# Nanobody substitutions against a Rieske domain-containing protein

The target, a Rieske domain-containing protein from a Myxococcales bacterium: MAYERVANLNDIPHGRGLCVEIGPVEVGLFRVGGEVYAMENRCPHGDAQLSEGDLAGCVIVCSAHGWDFDVTTGFKPGDPDGFPIPCFAVRIDGDDVSVDVDDVINMRRRR

The starting nanobody: QVQLQESGGGLVQAGGSLRLSCAASGNTSSLDDIGWYRQAPGKEREFVAAIYRYGYTLYADSVKGRFTISRDNAKNTVYLQMNSLKPEDTAVYYCASADGDYWGQGTQVTVSS

Computed backbone of the complex, before any changes:
Amino acid sequence: MAYERVANLNDIPHGRGLCVEIGPVEVGLFRVGGEVYAMENRCPHGDAQLSEGDLAGCVIVCSAHGWDFDVTTGFKPGDPDGFPIPCFAVRIDGDDVSVDVDDVINMRRRR
Amino acid sequence: QVQLQESGGGLVQAGGSLRLSCAASGNTSSLDDIGWYRQAPGKEREFVAAIYRYGYTLYADSVKGRFTISRDNAKNTVYLQMNSLKPEDTAVYYCASADGDYWGQGTQVTVSS
């Protein structure tokens, strides 16, 4: 497990996300309330990039089919029985945003 | 469109093992995330395990350490290896796509004490 520096904090747009790649994994970075959240950047319905959707609060709305996901948990809002989009550990050191794609934070225990 | 078909269910003694298969057919290039659910009589369907496009896996706490989910992309098949089976694992097991649009018909697993 290793953090990889992937972005400057100030380059992460507000109101949508930023797509970065860590090896083969496509990661969406989302700013919510002064925090940065990382999740797999692929909508499970149809492969659209979640980072290109509309971020309202903690909910990203996919541009392709309008599916929504809570970027802090990876689940669809109001659907705790589905299985989530993988969310990754994030570290911010100054303006440097780093992600560890081997530390899947919403899969450490049952949801 | 995608079709999912479970197989490998059956009757097994407590402590035994069973391997379930979920074979996908049709336009499977868009179907990367597959989960297993189970439903016992009189109970709500519950999540068991999932495997994701990049190989991440997720397990319910009740099966962690006993069940292993895996995928053979060449065969478009997801497997659920179930070890150390208990009577409370008795259920119909379903595989399903992450988007909830595609479900298998289910396979019965019965664990006798």

The site combines strand residues of the target, including E40, W67 and F88, with loops bearing R42 to D47, F83 to P86, and V104 to M107. Numbering is sequential along each chain, and target residues are always identified as such. Every structure and binding outcome here is a computational prediction, not a measurement.

Each variant is compared with the parent sequence, the best design up to that point.

## D33T, G35P, Y52W

Problem: What do D33T and G35P in CDR1 do alongside Y52W in CDR2?

Solution: Predicted binding is greatly reduced, and no reliable pose emerges. In the parent, Y52 lies against target F83, P84, P86 and M107 and hydrogen-bonds to the P84 backbone, while D33 touches target F83. Tryptophan may not fit, or proline may distort the binder near F83.

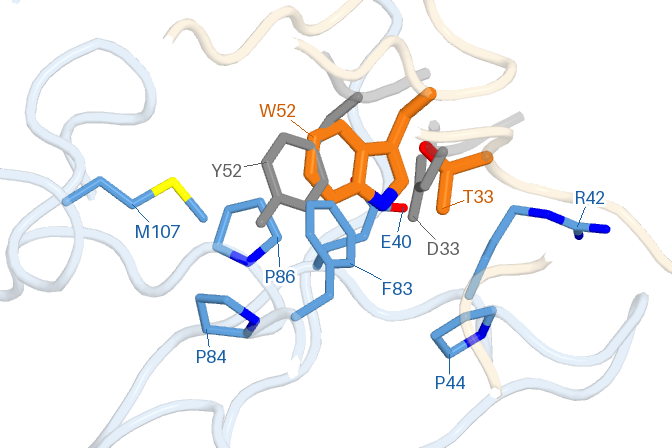
Y52W and D33T near target E40, F83 and P84, with old side chains gray, new ones orange and target residues blue. Here and below, any dashes link polar atoms that lie close in one sampled model; the text follows the consensus of the predictions, so the two can differ.

## R53A, L58F, D99L

Problem: How does the hydrophobic set R53A, L58F and D99L fare?

Solution: The calculation disfavors it. A53 forfeits the salt bridge to target D47, a plausible cost. F58 keeps leucine's partners, target P84 and M107, while L99 retains target W67 and exchanges H45 for P44 and F69.

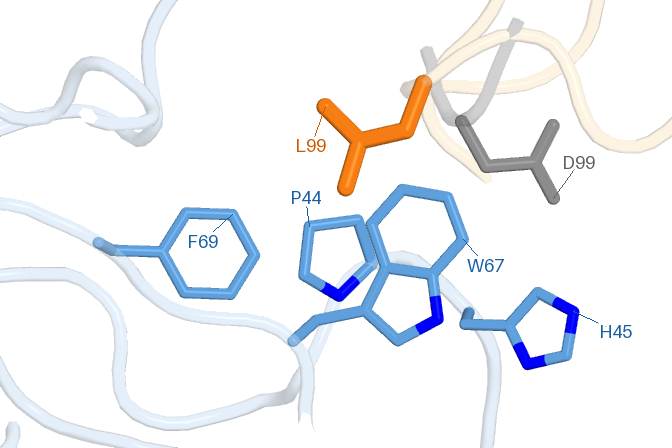
D99L beside target P44, H45, W67 and F69.

## Y52H, R53Y, Y56K

Problem: Can CDR2 accommodate Y52H, R53Y and Y56K?

Solution: The combination is predicted to be severely damaging, leaving the pose uncertain. Besides altering Y52 and the R53 salt bridge, it replaces Y56, which covers target P86, F88 and V104 and hydrogen-bonds to the V101 backbone. Lysine seems ill suited to that nonpolar patch.

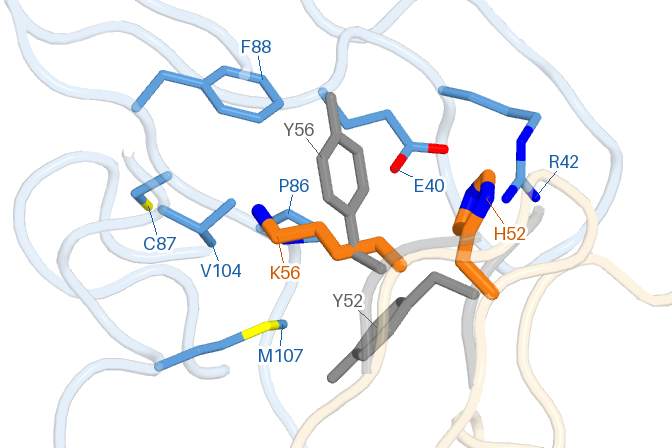
Y56K and Y52H near target P86, F88 and V104, with the variant laid onto the parent's pose.

## D32W, Y52R, S97D

Problem: What follows from D32W, Y52R and S97D, one in each CDR?

Solution: The modelled interface deteriorates sharply, with no dependable placement. Tryptophan cannot keep D32's salt bridge to target R42. The other two substitutions put charges where Y52 packed on target F83 and S97 grazed it, probably a poor match.

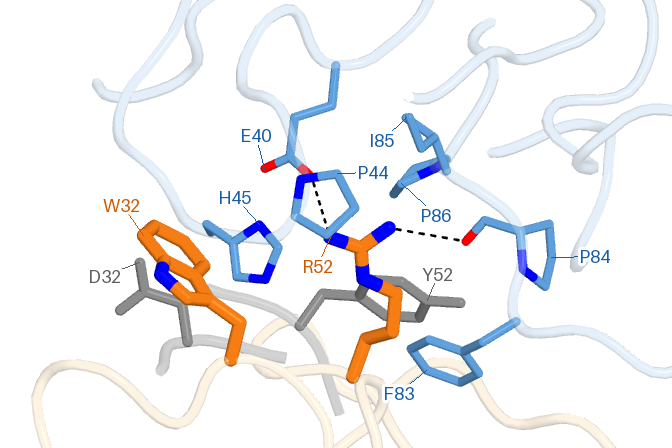
Y52R and D32W near target E40, F83 and P86.

## I34W, Y52I, Y54V

Problem: What happens with I34W in CDR1 plus Y52I and Y54V?

Solution: This variant is strongly disfavored by the calculation, which cannot place it confidently. Y54 had rested on target P24, V25 and E40, and short branched side chains may lack the reach of the two tyrosines. Tryptophan could also crowd position 34, which only brushed target F83.

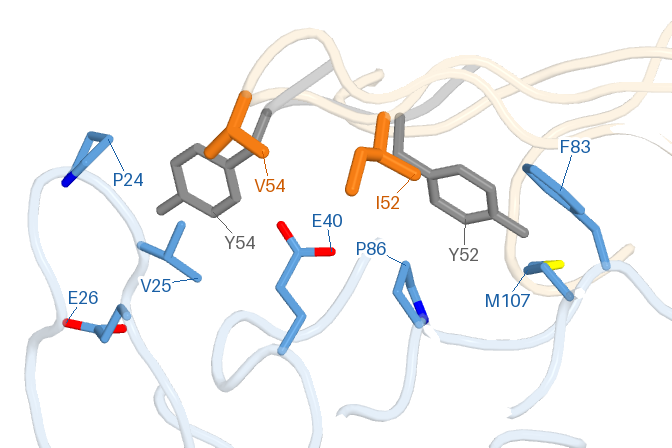
Y52I and Y54V near target P24, V25 and F83.

## D33N, L58Y, D99Y

Problem: How do D33N, L58Y and the CDR3 substitution D99Y compare with the parent?

Solution: Predicted binding is improved, and this becomes the parent sequence. N33 removes a negative charge near target E40 and packs on target P44 instead of F83. Y58 adds target F83 to its P84 and M107 contacts. Y99 leaves target H45, keeps W67, gains P44 and F69, and hydrogen-bonds to the F83 backbone. Less repulsion and more aromatic packing could both contribute.

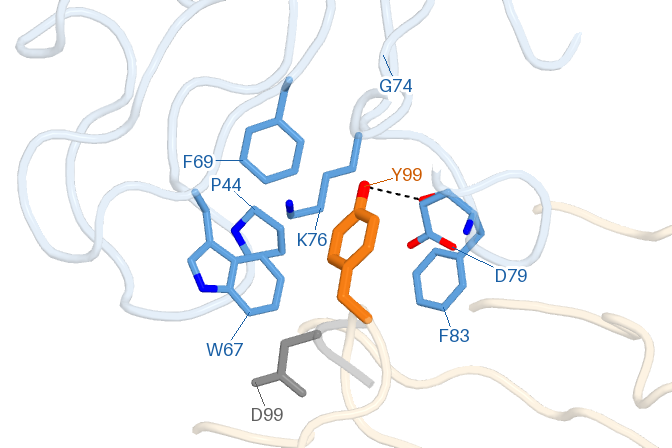
D99Y among target P44, W67, F69 and F83.

## Y52F, Y56V

Problem: Do the nonpolar replacements Y52F and Y56V suit CDR2?

Solution: They are predicted to be highly damaging, and no convincing pose remains. Both remove hydroxyls from tyrosines that hydrogen-bonded to the target backbone, at P84 and V101. Valine also lacks the ring that covered target F88, so the hydroxyls cannot be singled out.

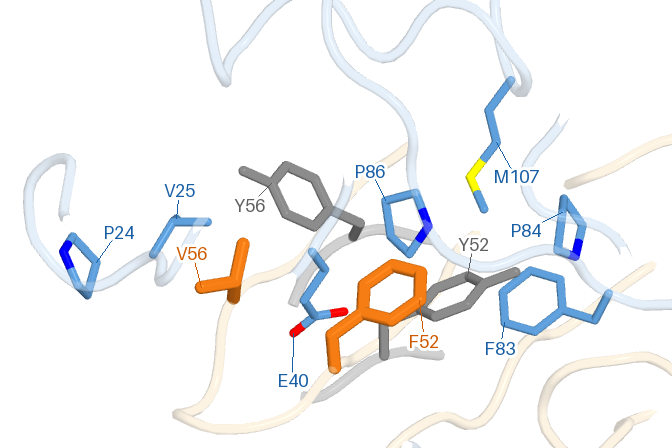
Y52F and Y56V near target F83, P84 and P86.

## G35R, Y99M

Problem: What is the effect of G35R with Y99M?

Solution: Predicted binding falls steeply, without a trustworthy pose. Methionine lacks the ring and hydroxyl that Y99 offered to target W67, F69 and F83. Arginine may also be too large for a glycine position bordering target F83.

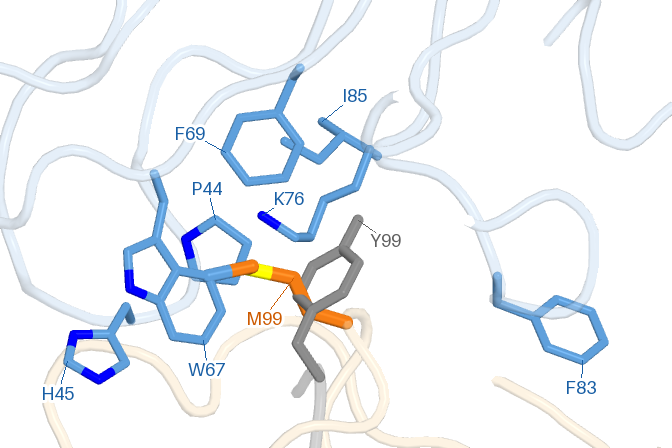
Y99M near target W67, F69 and F83.

## R53T, Y56I, D101Y

Problem: How does the binder respond to R53T, Y56I and, in CDR3, D101Y?

Solution: The modelled interface deteriorates and the pose shifts. T53 loses target R42 and D47, and I56 merely skims target V104 and M107. Y101 trades a hydrogen bond to target H45 for packing on W67, F69 and K76, apparently too little to offset the CDR2 losses.

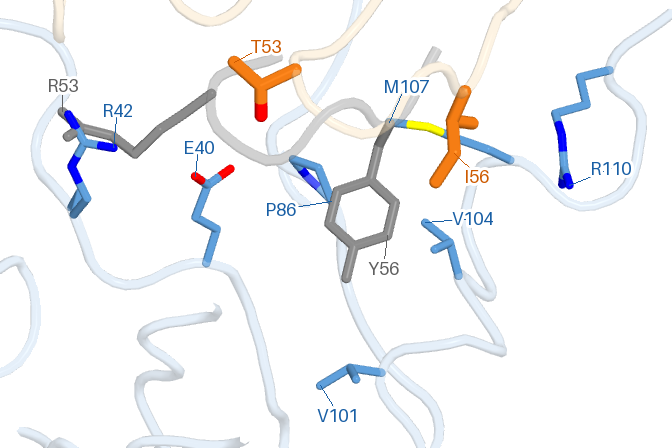
Y56I and R53T near target R42, P86 and V104.

## Y56R, Y99D

Problem: What if Y56R is paired with the reversion Y99D?

Solution: The calculation heavily disfavors the pair and settles on no reliable pose. Charges replace the rings that met target F88 and F69. Aspartate at 99 was compatible with the starting pose, which casts more suspicion on R56.

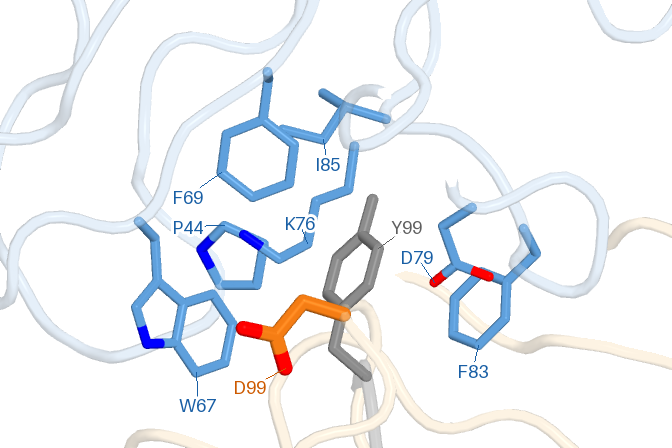
Y99D near target W67, F69 and D79.

## N33I, R53Y

Problem: Are N33I and R53Y advantageous together?

Solution: No, predicted binding is reduced. I33 adds target F83 to its P44 contact, and binder D32 regains a salt bridge to target R42. Y53 still packs on target R42 but cannot form the salt bridge to D47, again suggesting that arginine's charge is useful.

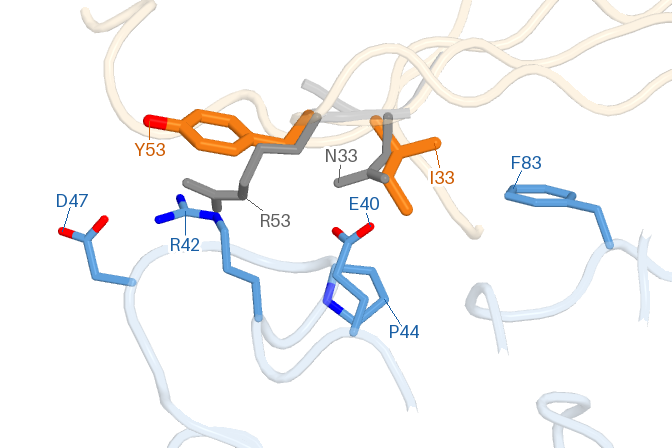
R53Y and N33I near target R42, P44 and D47.

## I34L, Y52H, T57F

Problem: What comes of combining I34L, Y52H and T57F?

Solution: The set is predicted to be very damaging, with the pose unresolved. I34 and T57 had only glancing contact with target F83 and M107, respectively. The likelier cause is histidine, shorter and more polar than the closely packed Y52.

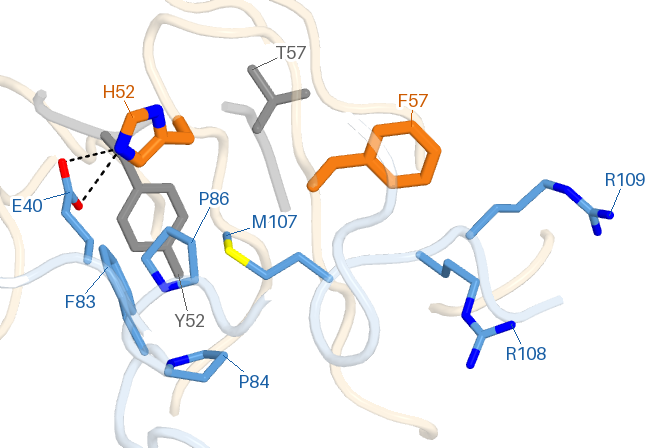
Y52H and T57F near target F83, P84 and M107.

## G100H, D101E

Problem: How do the CDR3 neighbours G100H and D101E perform?

Solution: The modelled interface improves, making this the parent sequence. Glycine had no persistent contact, whereas H100 packs on target D79 and D81 and hydrogen-bonds to D79. E101 preserves the hydrogen bond to target H45. A donor facing the acidic loop plausibly helps, though neither substitution is tested alone.

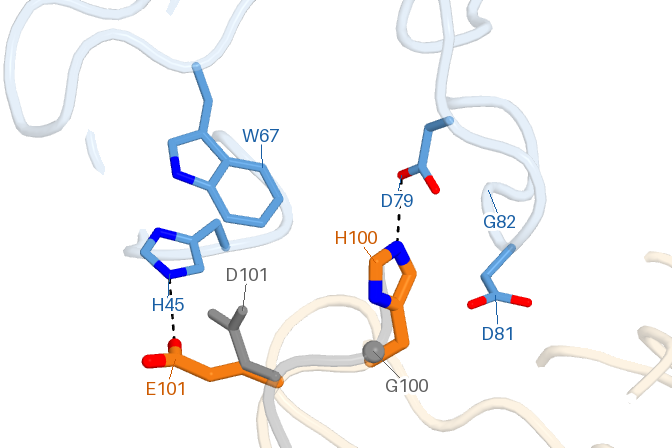
D101E and G100H beside target H45, D79 and D81.

## T28I, A98R

Problem: What do T28I in CDR1 and A98R in CDR3 achieve?

Solution: The pair is disfavored by the calculation. Position 28 stays clear of the target. A98 scarcely reached target P44 and H45, while R98 packs on P44 and F83 and hydrogen-bonds to the F83 backbone. Binder R53 also gains a salt bridge to target E40. These contacts do not explain the decline.

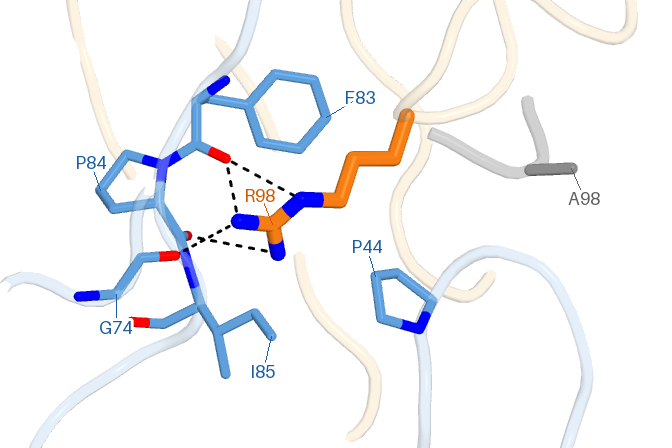
A98R near target P44 and F83, with the old binder laid onto the new pose.

## Y52L, Y58F

Problem: Can Y52L and Y58F stand in for two CDR2 tyrosines?

Solution: Predicted binding is drastically reduced. L52 keeps target F83 and P86 but loses M107 and both the packing and hydrogen bond at P84. F58 loses target F83, and binder Y54 drops a hydrogen bond to the target E26 backbone. Hydrophobicity alone appears insufficient here.

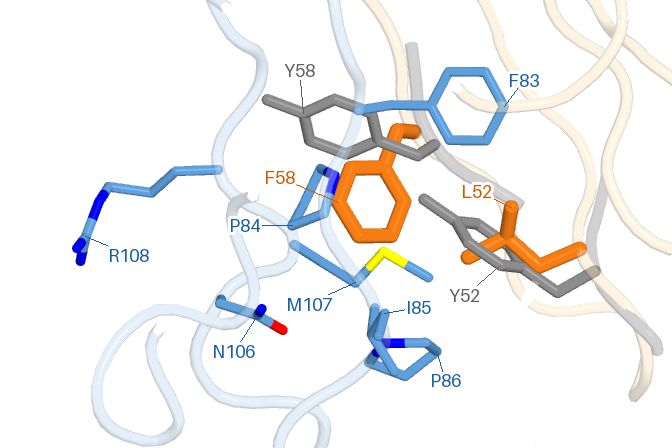
Y52L and Y58F near target F83, P84 and M107.

## Y54E, Y56M, Y58T

Problem: What results from Y54E, Y56M and Y58T in CDR2?

Solution: The modelled interface deteriorates badly, and the pose becomes uncertain. The rings that covered target V25, F88 and P84 all disappear, and E54 may be repelled by target E26 and E40.

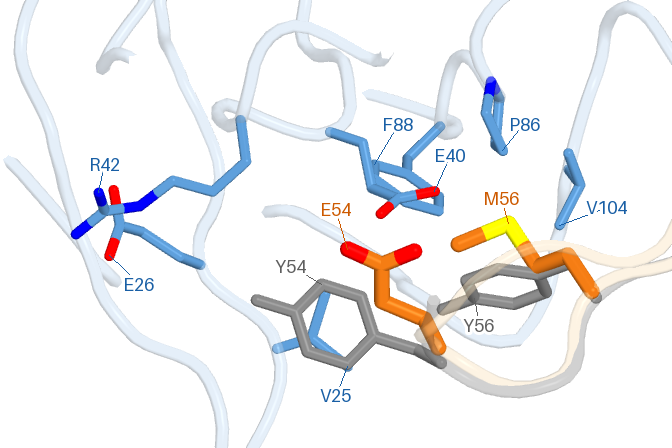
Y56M and Y54E near target E26, E40 and F88, with the variant laid onto the parent's pose.

## Y54L, Y58D, Y99F

Problem: How does a variant with Y54L, Y58D and Y99F rank?

Solution: The calculation strongly disfavors it. L54 retains only target V25. D58 hydrogen-bonds to the target R108 backbone but leaves F83 and P84. F99 keeps target P44, W67, F69 and K76, losing G82, F83 and the backbone hydrogen bond. Binder R53 switches from target D47 to E40. The accumulated losses probably outweigh the new bonds.

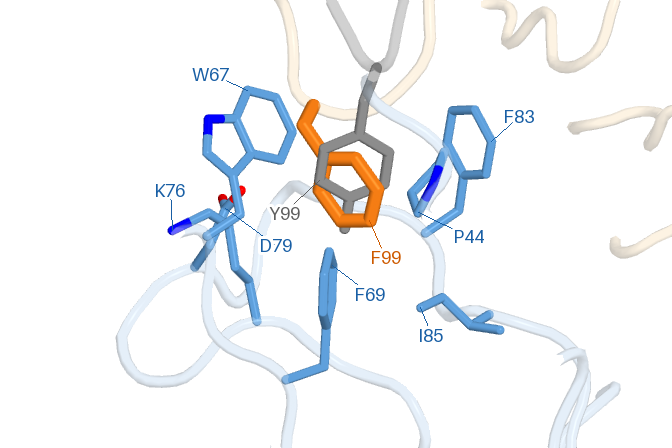
Y99F among target W67, F69, K76 and F83.

## S29D, D32Y, A98R

Problem: What does A98R do when accompanied by S29D and D32Y in CDR1?

Solution: The set is predicted to be advantageous and becomes the parent sequence. Positions 29 and 32 make no lasting target contact before or after. R98 now hydrogen-bonds to the target H45 backbone, while Y99 loses its bond to target F83. Since A98R fared worse with T28I, context seems to matter, and the contacts do not settle why.

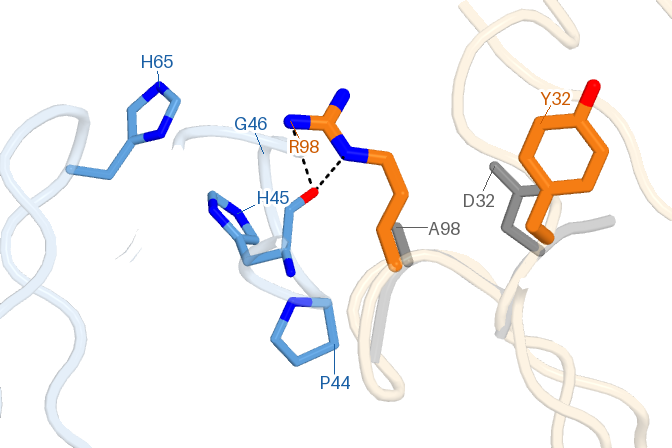
A98R and D32Y with target P44, H45 and G46.

## T28I, L31I, T57M

Problem: What is the effect of T28I and L31I in CDR1 with T57M in CDR2?

Solution: Predicted binding is reduced. Positions 28 and 31 remain off the target, and M57, like threonine, just grazes target M107. Binder N33 loses target P44 and R53 gains a salt bridge to target E40, but the cause is unclear.

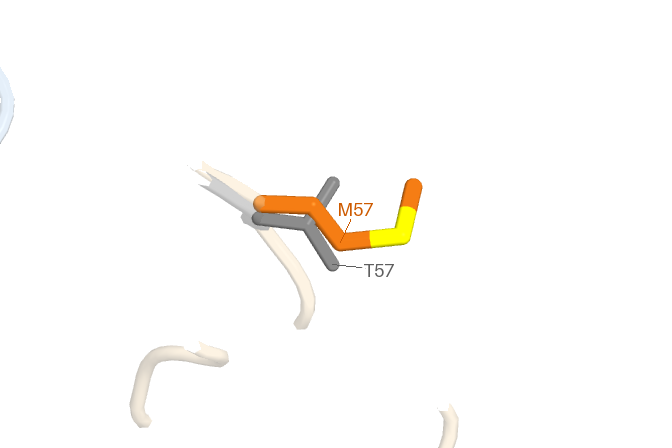
T57M, with no target residue close enough to be drawn.

## The best design

The best design carries S29D, D32Y, D33N, L58Y, A98R, D99Y, G100H and D101E. Its modelled interface is confident and ranks far above the start.

Its sequence: QVQLQESGGGLVQAGGSLRLSCAASGNTDSLYNIGWYRQAPGKEREFVAAIYRYGYTYYADSVKGRFTISRDNAKNTVYLQMNSLKPEDTAVYYCASRYHEYWGQGTQVTVSS

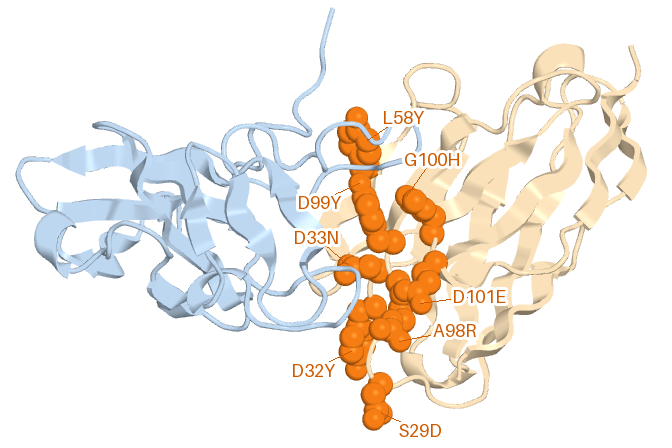
The whole complex, with the target pale blue, the binder pale orange and side chains that differ from the start as orange spheres.

## What this target wants from a binder

The predictions favor tyrosines at binder positions 52, 54, 56 and 58. Their rings cover the target's P24, V25 and F83 to F88 surfaces, and the first three hydrogen-bond to its backbone. Binder F47 and A50 help enclose target F83, while R53 supplies a positive charge for target D47.

In CDR3, they favor Y99 against target W67 and F69, flanked by polar partners: H100 for target D79, and R98 and E101 for target H45. Framework Y37 and R45 engage target D81, and neutral N33 sits on target P44.

The calculations argue against replacing the CDR2 tyrosines, especially Y52 and Y56, removing the charge at 53, or giving up tyrosine at 99. Proline and arginine at 35 are also suspect. Because substitutions always come in groups, each preference for a single position remains an inference.